The target is an ADP-ribosyl-(dinitrogen reductase) hydrolase from Burkholderiales, or possibly one domain of it. The binding site centers on a helix that mixes charged and hydrophobic side chains, bordered by strands and loops.

Target sequence: MLVISEKIRQKIGDPSHGSVTDREVRECFLNRCGRVVCDDREEHRTDPATVWFVAETHVGRLLKIVYVEDEENIYLKTAYPATKTIQDIFDLHGN

The starting design, an 89-residue minibinder: GRKIRLDLKTGKVEISDSEKPDASVKKAIKLAKLYGELIAEFIASLKSERARREFFEKNRRNLEKLLSKRGIEAKVHINDEAIEITILK

Computed backbone of the complex, before any changes:
């Protein structure tokens, strides 16, 4: 299941954070290519690991989607518009 | 092969020959449940037969690709009622 808590929904929907809707996040999960980027640096490592990807919404808006996953669920951590730099990192390091 | 059917209206999963699903079946069920939840959200907004066909075909290909990345070769069929996955190996 894809879990988006109310706290996360309010954060990503804030105009200062990029005005990302629940629907747009869901669109990105449908449109994803399946590659992700992990933060594997020791000082930033989480358990379960936090990963992210870049995908388009149905109208072509590029978003960075950050989540953690356990056996049952995917938990959204944040989402915001993907900068050119983020897109380049995803293209280069996504696996 | 092993077959999984997820009903898009109820989210209920049925599996063939299943007393205990193996790891591949469990992974396929998890992806089917995610895709089922997401696809059901958008079905009502698809106003033409062409838009509906394109949406289902795109999601069928994406789900097969995601299964393949997890080591599962499968055939996927998606329509208004269900997601069906036949695991080949």
């Amino acid at each position: 299941m894809l879990v988006i808590s109310e706290k996360i929904r309010q954060k990503i929907g804030d105009p200062s954070h990029g005005s990302v809707t629940d629907r747009e996040v869901r669109e990105c999960f449908l449109n994803r290519c399946g590659r992700v980027v992990c933060d594997d640096r020791e000082e930033h490592r989480t358990d379960p690991a936090t990963v992210w990807f870049v995908a388009e919404t149905h109208v072509g808006r590029l978003l960075k989607i950050v989540y953690v996953e356990d056996e049952e669920n995917i938990y959204l951590k944040t989402a915001y518009p993907a900068t050119k730099t983020i897109q380049d990192i995803f293209d280069l390091h996504g696996n | 092969g092993r077959k999984i059917r997820l009903d898009l209206k109820t989210g209920k999963v049925e599996i063939s020959d299943s007393e205990k699903p193996d790891a591949s079946v469990k992974k396929a069920i998890k992806l089917a449940k995610l895709y089922g939840e997401l696809i059901a959200e958008f079905i009502a907004s698809l106003k033409s037969e062409r838009a509906r066909r394109e949406f289902f075909e795109k999601n069928r290909r994406n789900l097969e690709k995601l299964l393949s990345k997890r080591g599962i070769e499968a055939k996927v069929h998606i329509n208004d009622e269900a997601i069906e996955i036949t695991i080949l190996k």

All structures and binding effects here are computed, not measured in a lab.

In the binder's first helix, Y35, L38 and F42 gather around target L30, while K30 and E37 form salt bridges with target E69 and R26, respectively. The second helix reaches target L30, N31 and the loop beyond. Each round mutates the best design so far, the working design.

Round 1 tries F42->E. The binder's phenylalanine lies against target R23, R26, E27, L30 and H58. Predicted affinity worsens, and the variant cannot be placed reliably on the target. Glutamate might seem suited to the arginines, but it probably sacrifices nonpolar contact and brings a like charge near target E27.

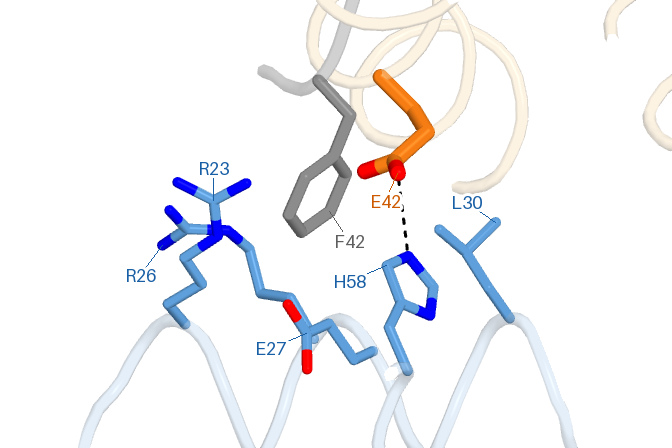
F42->E near target R23, R26, E27, L30 and H58, with the old side chain gray, the new one orange and target residues blue. Dashes in these pictures mark polar contacts in a single prediction; the text follows the consensus of the predictions, so the two can differ.

Round 2 makes F55->Y in the second helix, where the ring touches target L30. The variant is predicted to perform worse than the working design. No dependable pose emerges; perhaps the added hydroxyl is costly to bury.

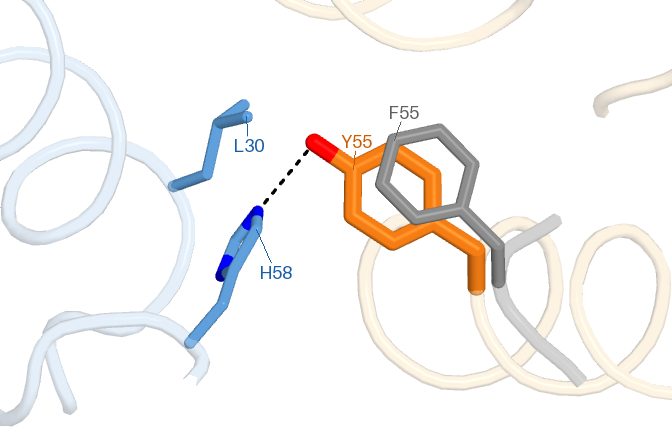
F55->Y beside target L30 and H58.

Round 3 combines L31->Q/L38->E/F42->Q. Binder L31 only grazes target R32, L38 rests on target R26, F29 and L30, and F42 covers the adjoining patch. Relative to the working design, the modelled association weakens. The pose is uncertain, and although losing so much nonpolar surface is a plausible cause, no single mutation can be blamed.

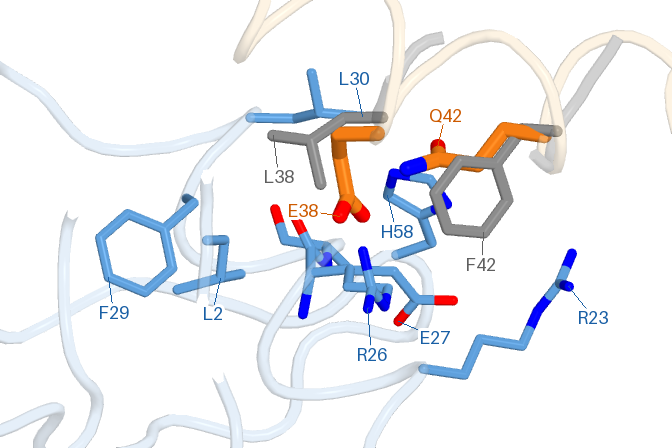
F42->Q and L38->E laid onto the earlier pose, near target R23, R26, F29 and L30.

Round 4 tests L38->Y alone, replacing the leucine that meets target R26, F29 and L30. The mutation compromises predicted affinity. There is no trustworthy pose, but tyrosine may be too bulky for this spot. The starting design remains the working design.

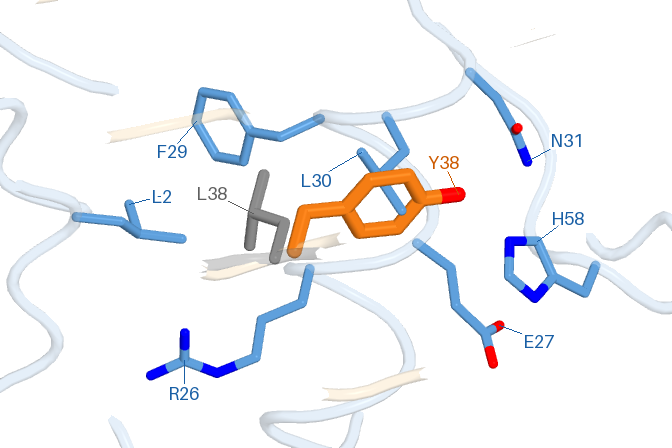
L38->Y laid onto the earlier pose, near target R26, F29 and L30.

Round 5 brings K69->Y to the second helix, where lysine touches target G34. Computed affinity moves sharply upward, and the mutation is kept. Tyrosine spreads across target G34, R35 and N95, suggesting that a flat ring suits this loop better than a flexible, charged chain. Elsewhere, binder N62 gains a hydrogen bond to target N31 as K58 loses one, and binder F55 leaves target L30.

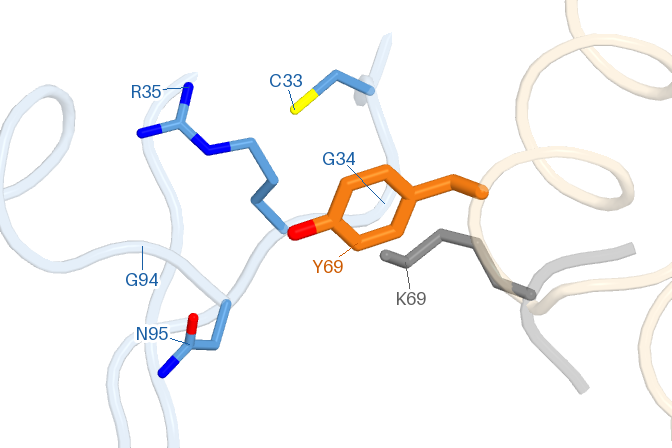
K69->Y beside target C33, G34, R35 and N95.

Round 6 introduces L38->N/F42->L/K58->R/N59->T. Binder L38 and F42 sit against the target helix, K58 skims target N31 and H58, and N59 skims target L30. Predicted affinity improves, and all four carry forward.

Binder N38 hydrogen-bonds to target R26 and still touches L30. Binder L42 contacts target R23, R26 and E27, with a backbone hydrogen bond to R23. Binder R58 rests on and hydrogen-bonds to target H58, while T59 stays marginal. Binder L34 and F55 pick up target I74 and L30, respectively, and K30 keeps only its salt bridge to target E69. The new hydrogen bonds may outweigh the lost nonpolar contact, but the credit belongs to the group.

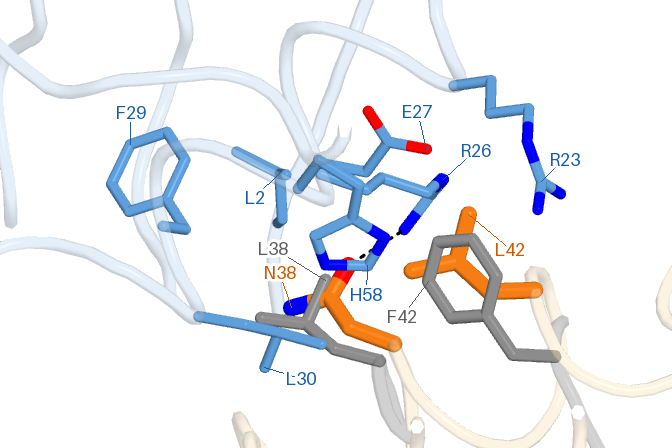
F42->L and L38->N facing target R23, R26, E27 and L30.

Round 7 tries K30->R/L34->Y/Y69->L. Binder K30 pairs with target E69, L34 touches target I74, and Y69 covers target G34 and R35. The variant is predicted to perform far worse than the working design. It has no convincing pose. Losing the ring at 69 is one suspect, though either other change could contribute.

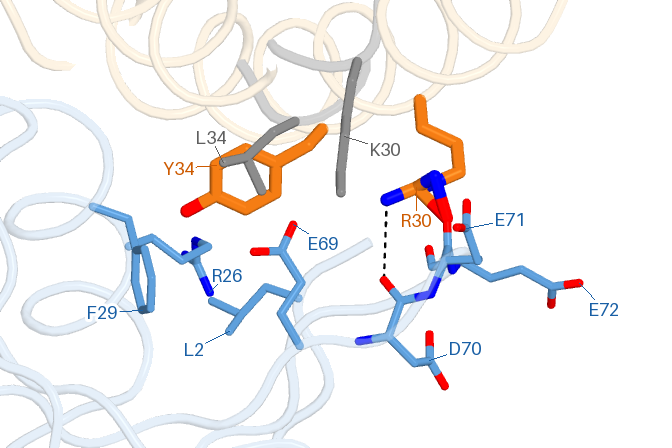
K30->R and L34->Y near target L2, F29 and E69.

Round 8 makes N62->W in the second helix. This asparagine hydrogen-bonds to target N31 and the backbone of target L30. The modelled association weakens greatly, leaving the binder's placement unresolved. Tryptophan probably cannot fit the space or reproduce those bonds.

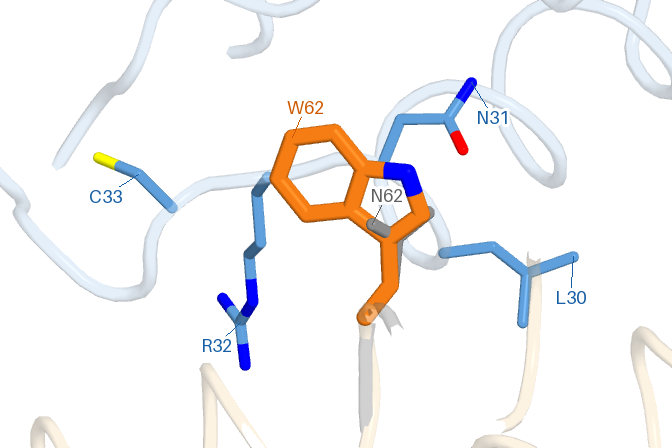
N62->W beside target L30, N31, R32 and C33.

Round 9 tests L34->F, at the first-helix leucine touching target I74. The mutation boosts predicted affinity and joins the working design. Phenylalanine reaches target L2 and F29 as well as I74, apparently filling a hydrophobic patch more completely. The gain comes despite binder E37 losing its salt bridge to target R26.

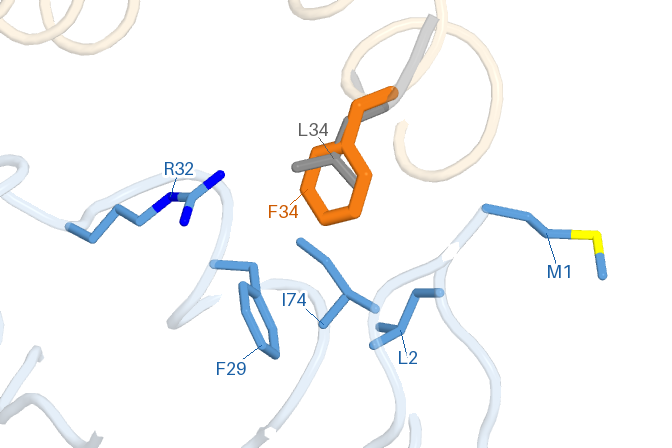
L34->F among target L2, F29 and I74.

Round 10 applies Y69->Q to the ring lying on target G34 and R35. Computed affinity moves downward, so tyrosine stays. Glutamine hydrogen-bonds to the backbone of target C33, which seems a poor exchange for the ring's broad contact. Binder R58 also loses its hydrogen bond to target H58.

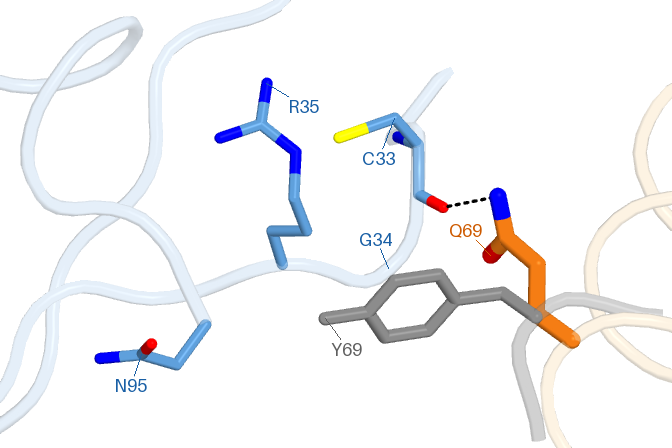
Y69->Q beside target C33, G34, R35 and N95.

Round 11 tries R58->T, removing the arginine that leans on and hydrogen-bonds to target H58. Predicted affinity is about the same, and the working design keeps arginine. Threonine only brushes target N31, while binder Y69 gains a hydrogen bond to the backbone of target N95. Either the arginine's contacts are worth little or the new bond compensates.

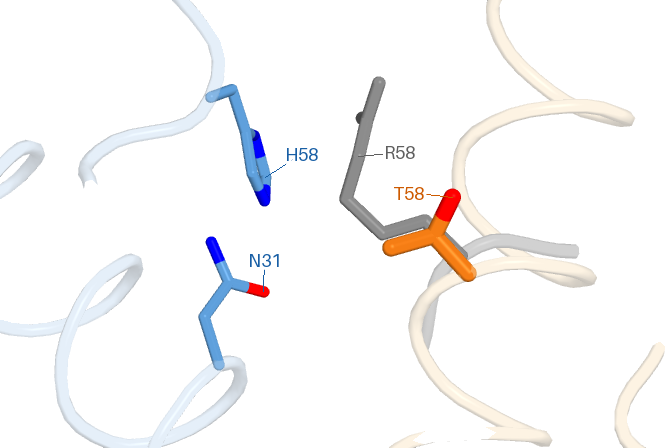
R58->T near target N31 and H58.

Round 12 combines L46->V/I72->V/D80->E, all in binder loops without steady target contact. The variant is predicted to perform better and becomes the working design. The new residues make no lasting contact either, and binder R58 loses its hydrogen bond to target H58. The contacts do not explain this gain.

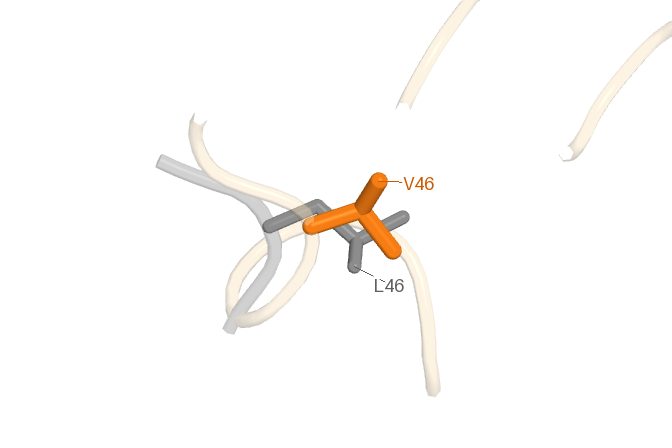
L46->V, with no target residue close enough to draw.

Round 13 makes F55->I, where the binder's ring now rests on target H58. Relative to the working design, the modelled association is much weaker, with no reliable pose. Since tyrosine also fared worse, this position may need a side chain that is both aromatic and fully nonpolar.

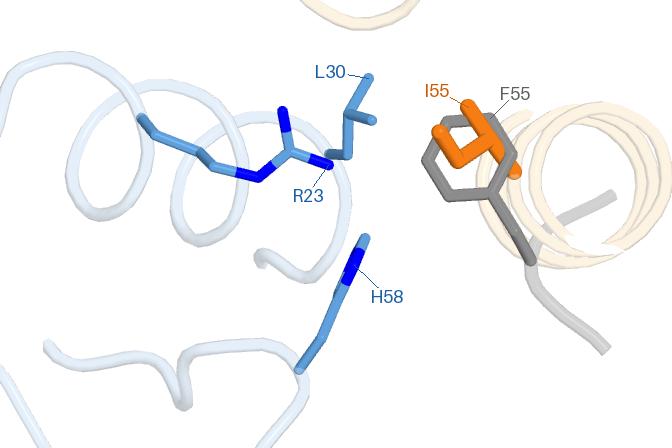
F55->I near target R23, L30 and H58.

Round 14 tests N62->L, at the asparagine that now touches and hydrogen-bonds to target N31. The mutation severely compromises predicted affinity, and no clear binding arrangement emerges. Leucine is close to asparagine in size, so the missing polar amide is a likelier cause than bulk.

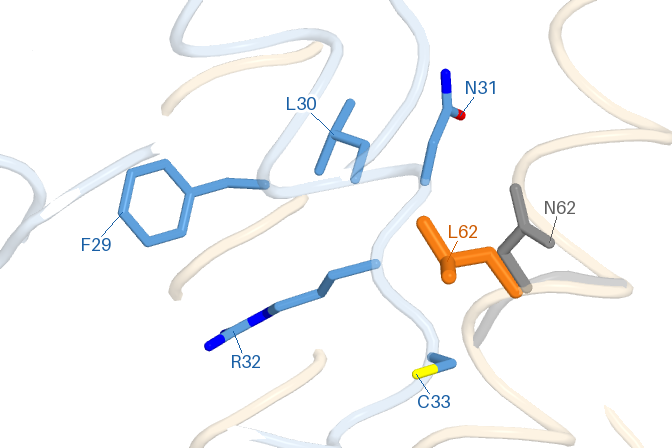
N62->L laid onto the earlier pose, near target L30, N31 and R32.

Round 15 introduces K30->V/F34->V/N62->Q. Binder K30 pairs with target E69, F34 covers target L2, F29 and I74, and N62 bonds to target N31. Computed affinity moves steeply downward, and the pose is uncertain. A lost charge, a smaller hydrophobic group and a longer reach for the amide could each matter.

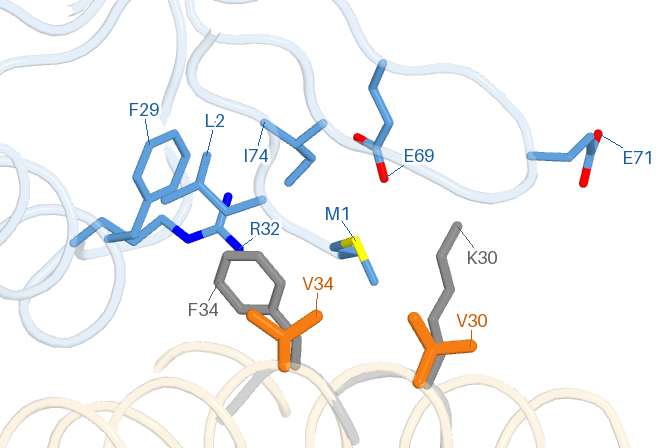
F34->V and K30->V laid onto the earlier pose, near target L2, F29, E69 and I74.

Round 16 tries E37->F/Y69->S/E84->T. Binder E37 touches target M1, Y69 lies on target G34 and R35, and E84, in a strand, has no steady contact. Predicted affinity worsens greatly. Binder F37 still meets target M1 and T84 stays uninvolved, but S69 hardly reaches target C33 and G34, and binder N38 no longer nestles against target R26. Removing tyrosine is a likely contributor, given round 10, though it is not isolated here.

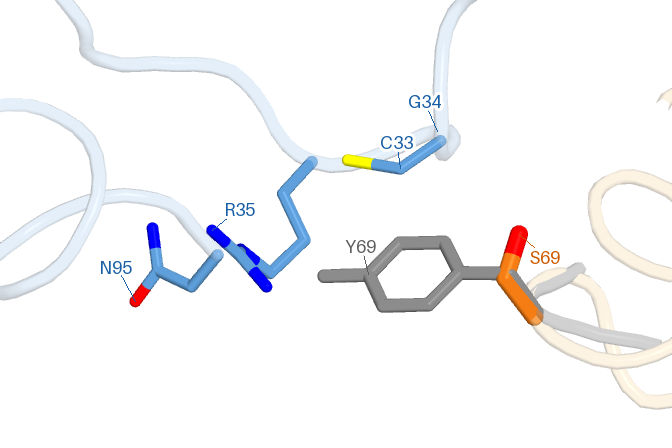
Y69->S beside target C33, G34, R35 and N95.

The best design is the one from round 12, carrying L34->F/L38->N/F42->L/L46->V/K58->R/N59->T/K69->Y/I72->V/D80->E. It is predicted to bind far better than the start, with a confidently modelled interface.

Final sequence: GRKIRLDLKTGKVEISDSEKPDASVKKAIKLAKFYGENIAELIASVKSERARREFFERTRRNLEKLLSYRGVEAKVHINEEAIEITILK

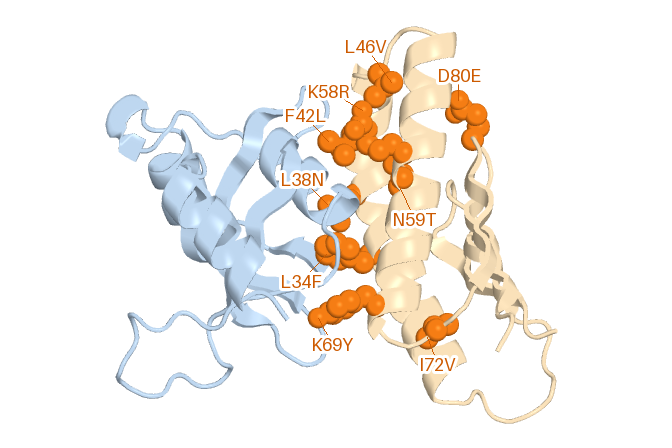
The final complex, with the target pale blue, the binder pale orange and side chains that differ from the start as orange spheres.

For this target, the predictions favor aromatic rings on either side of the central helix: phenylalanine at binder position 34 against target L2, F29 and I74, and tyrosine at 69 along target G34 and R35. Between them, they favor keeping phenylalanine at 55 and asparagine at 62, whose amide bonds to target N31. Single mutations support all four choices.

Facing the target helix, they favor a compact side chain at binder position 38 and a nonpolar one at 42, though asparagine and leucine there were only tested within a group. The salt bridge from binder K30 to target E69 persists but was never tested alone, and arginine at 58 appears replaceable. The changes the predictions discourage are glutamate at 42, tyrosine at 38, tyrosine or isoleucine at 55, hydrophobic residues at 62, and giving up the ring at 69.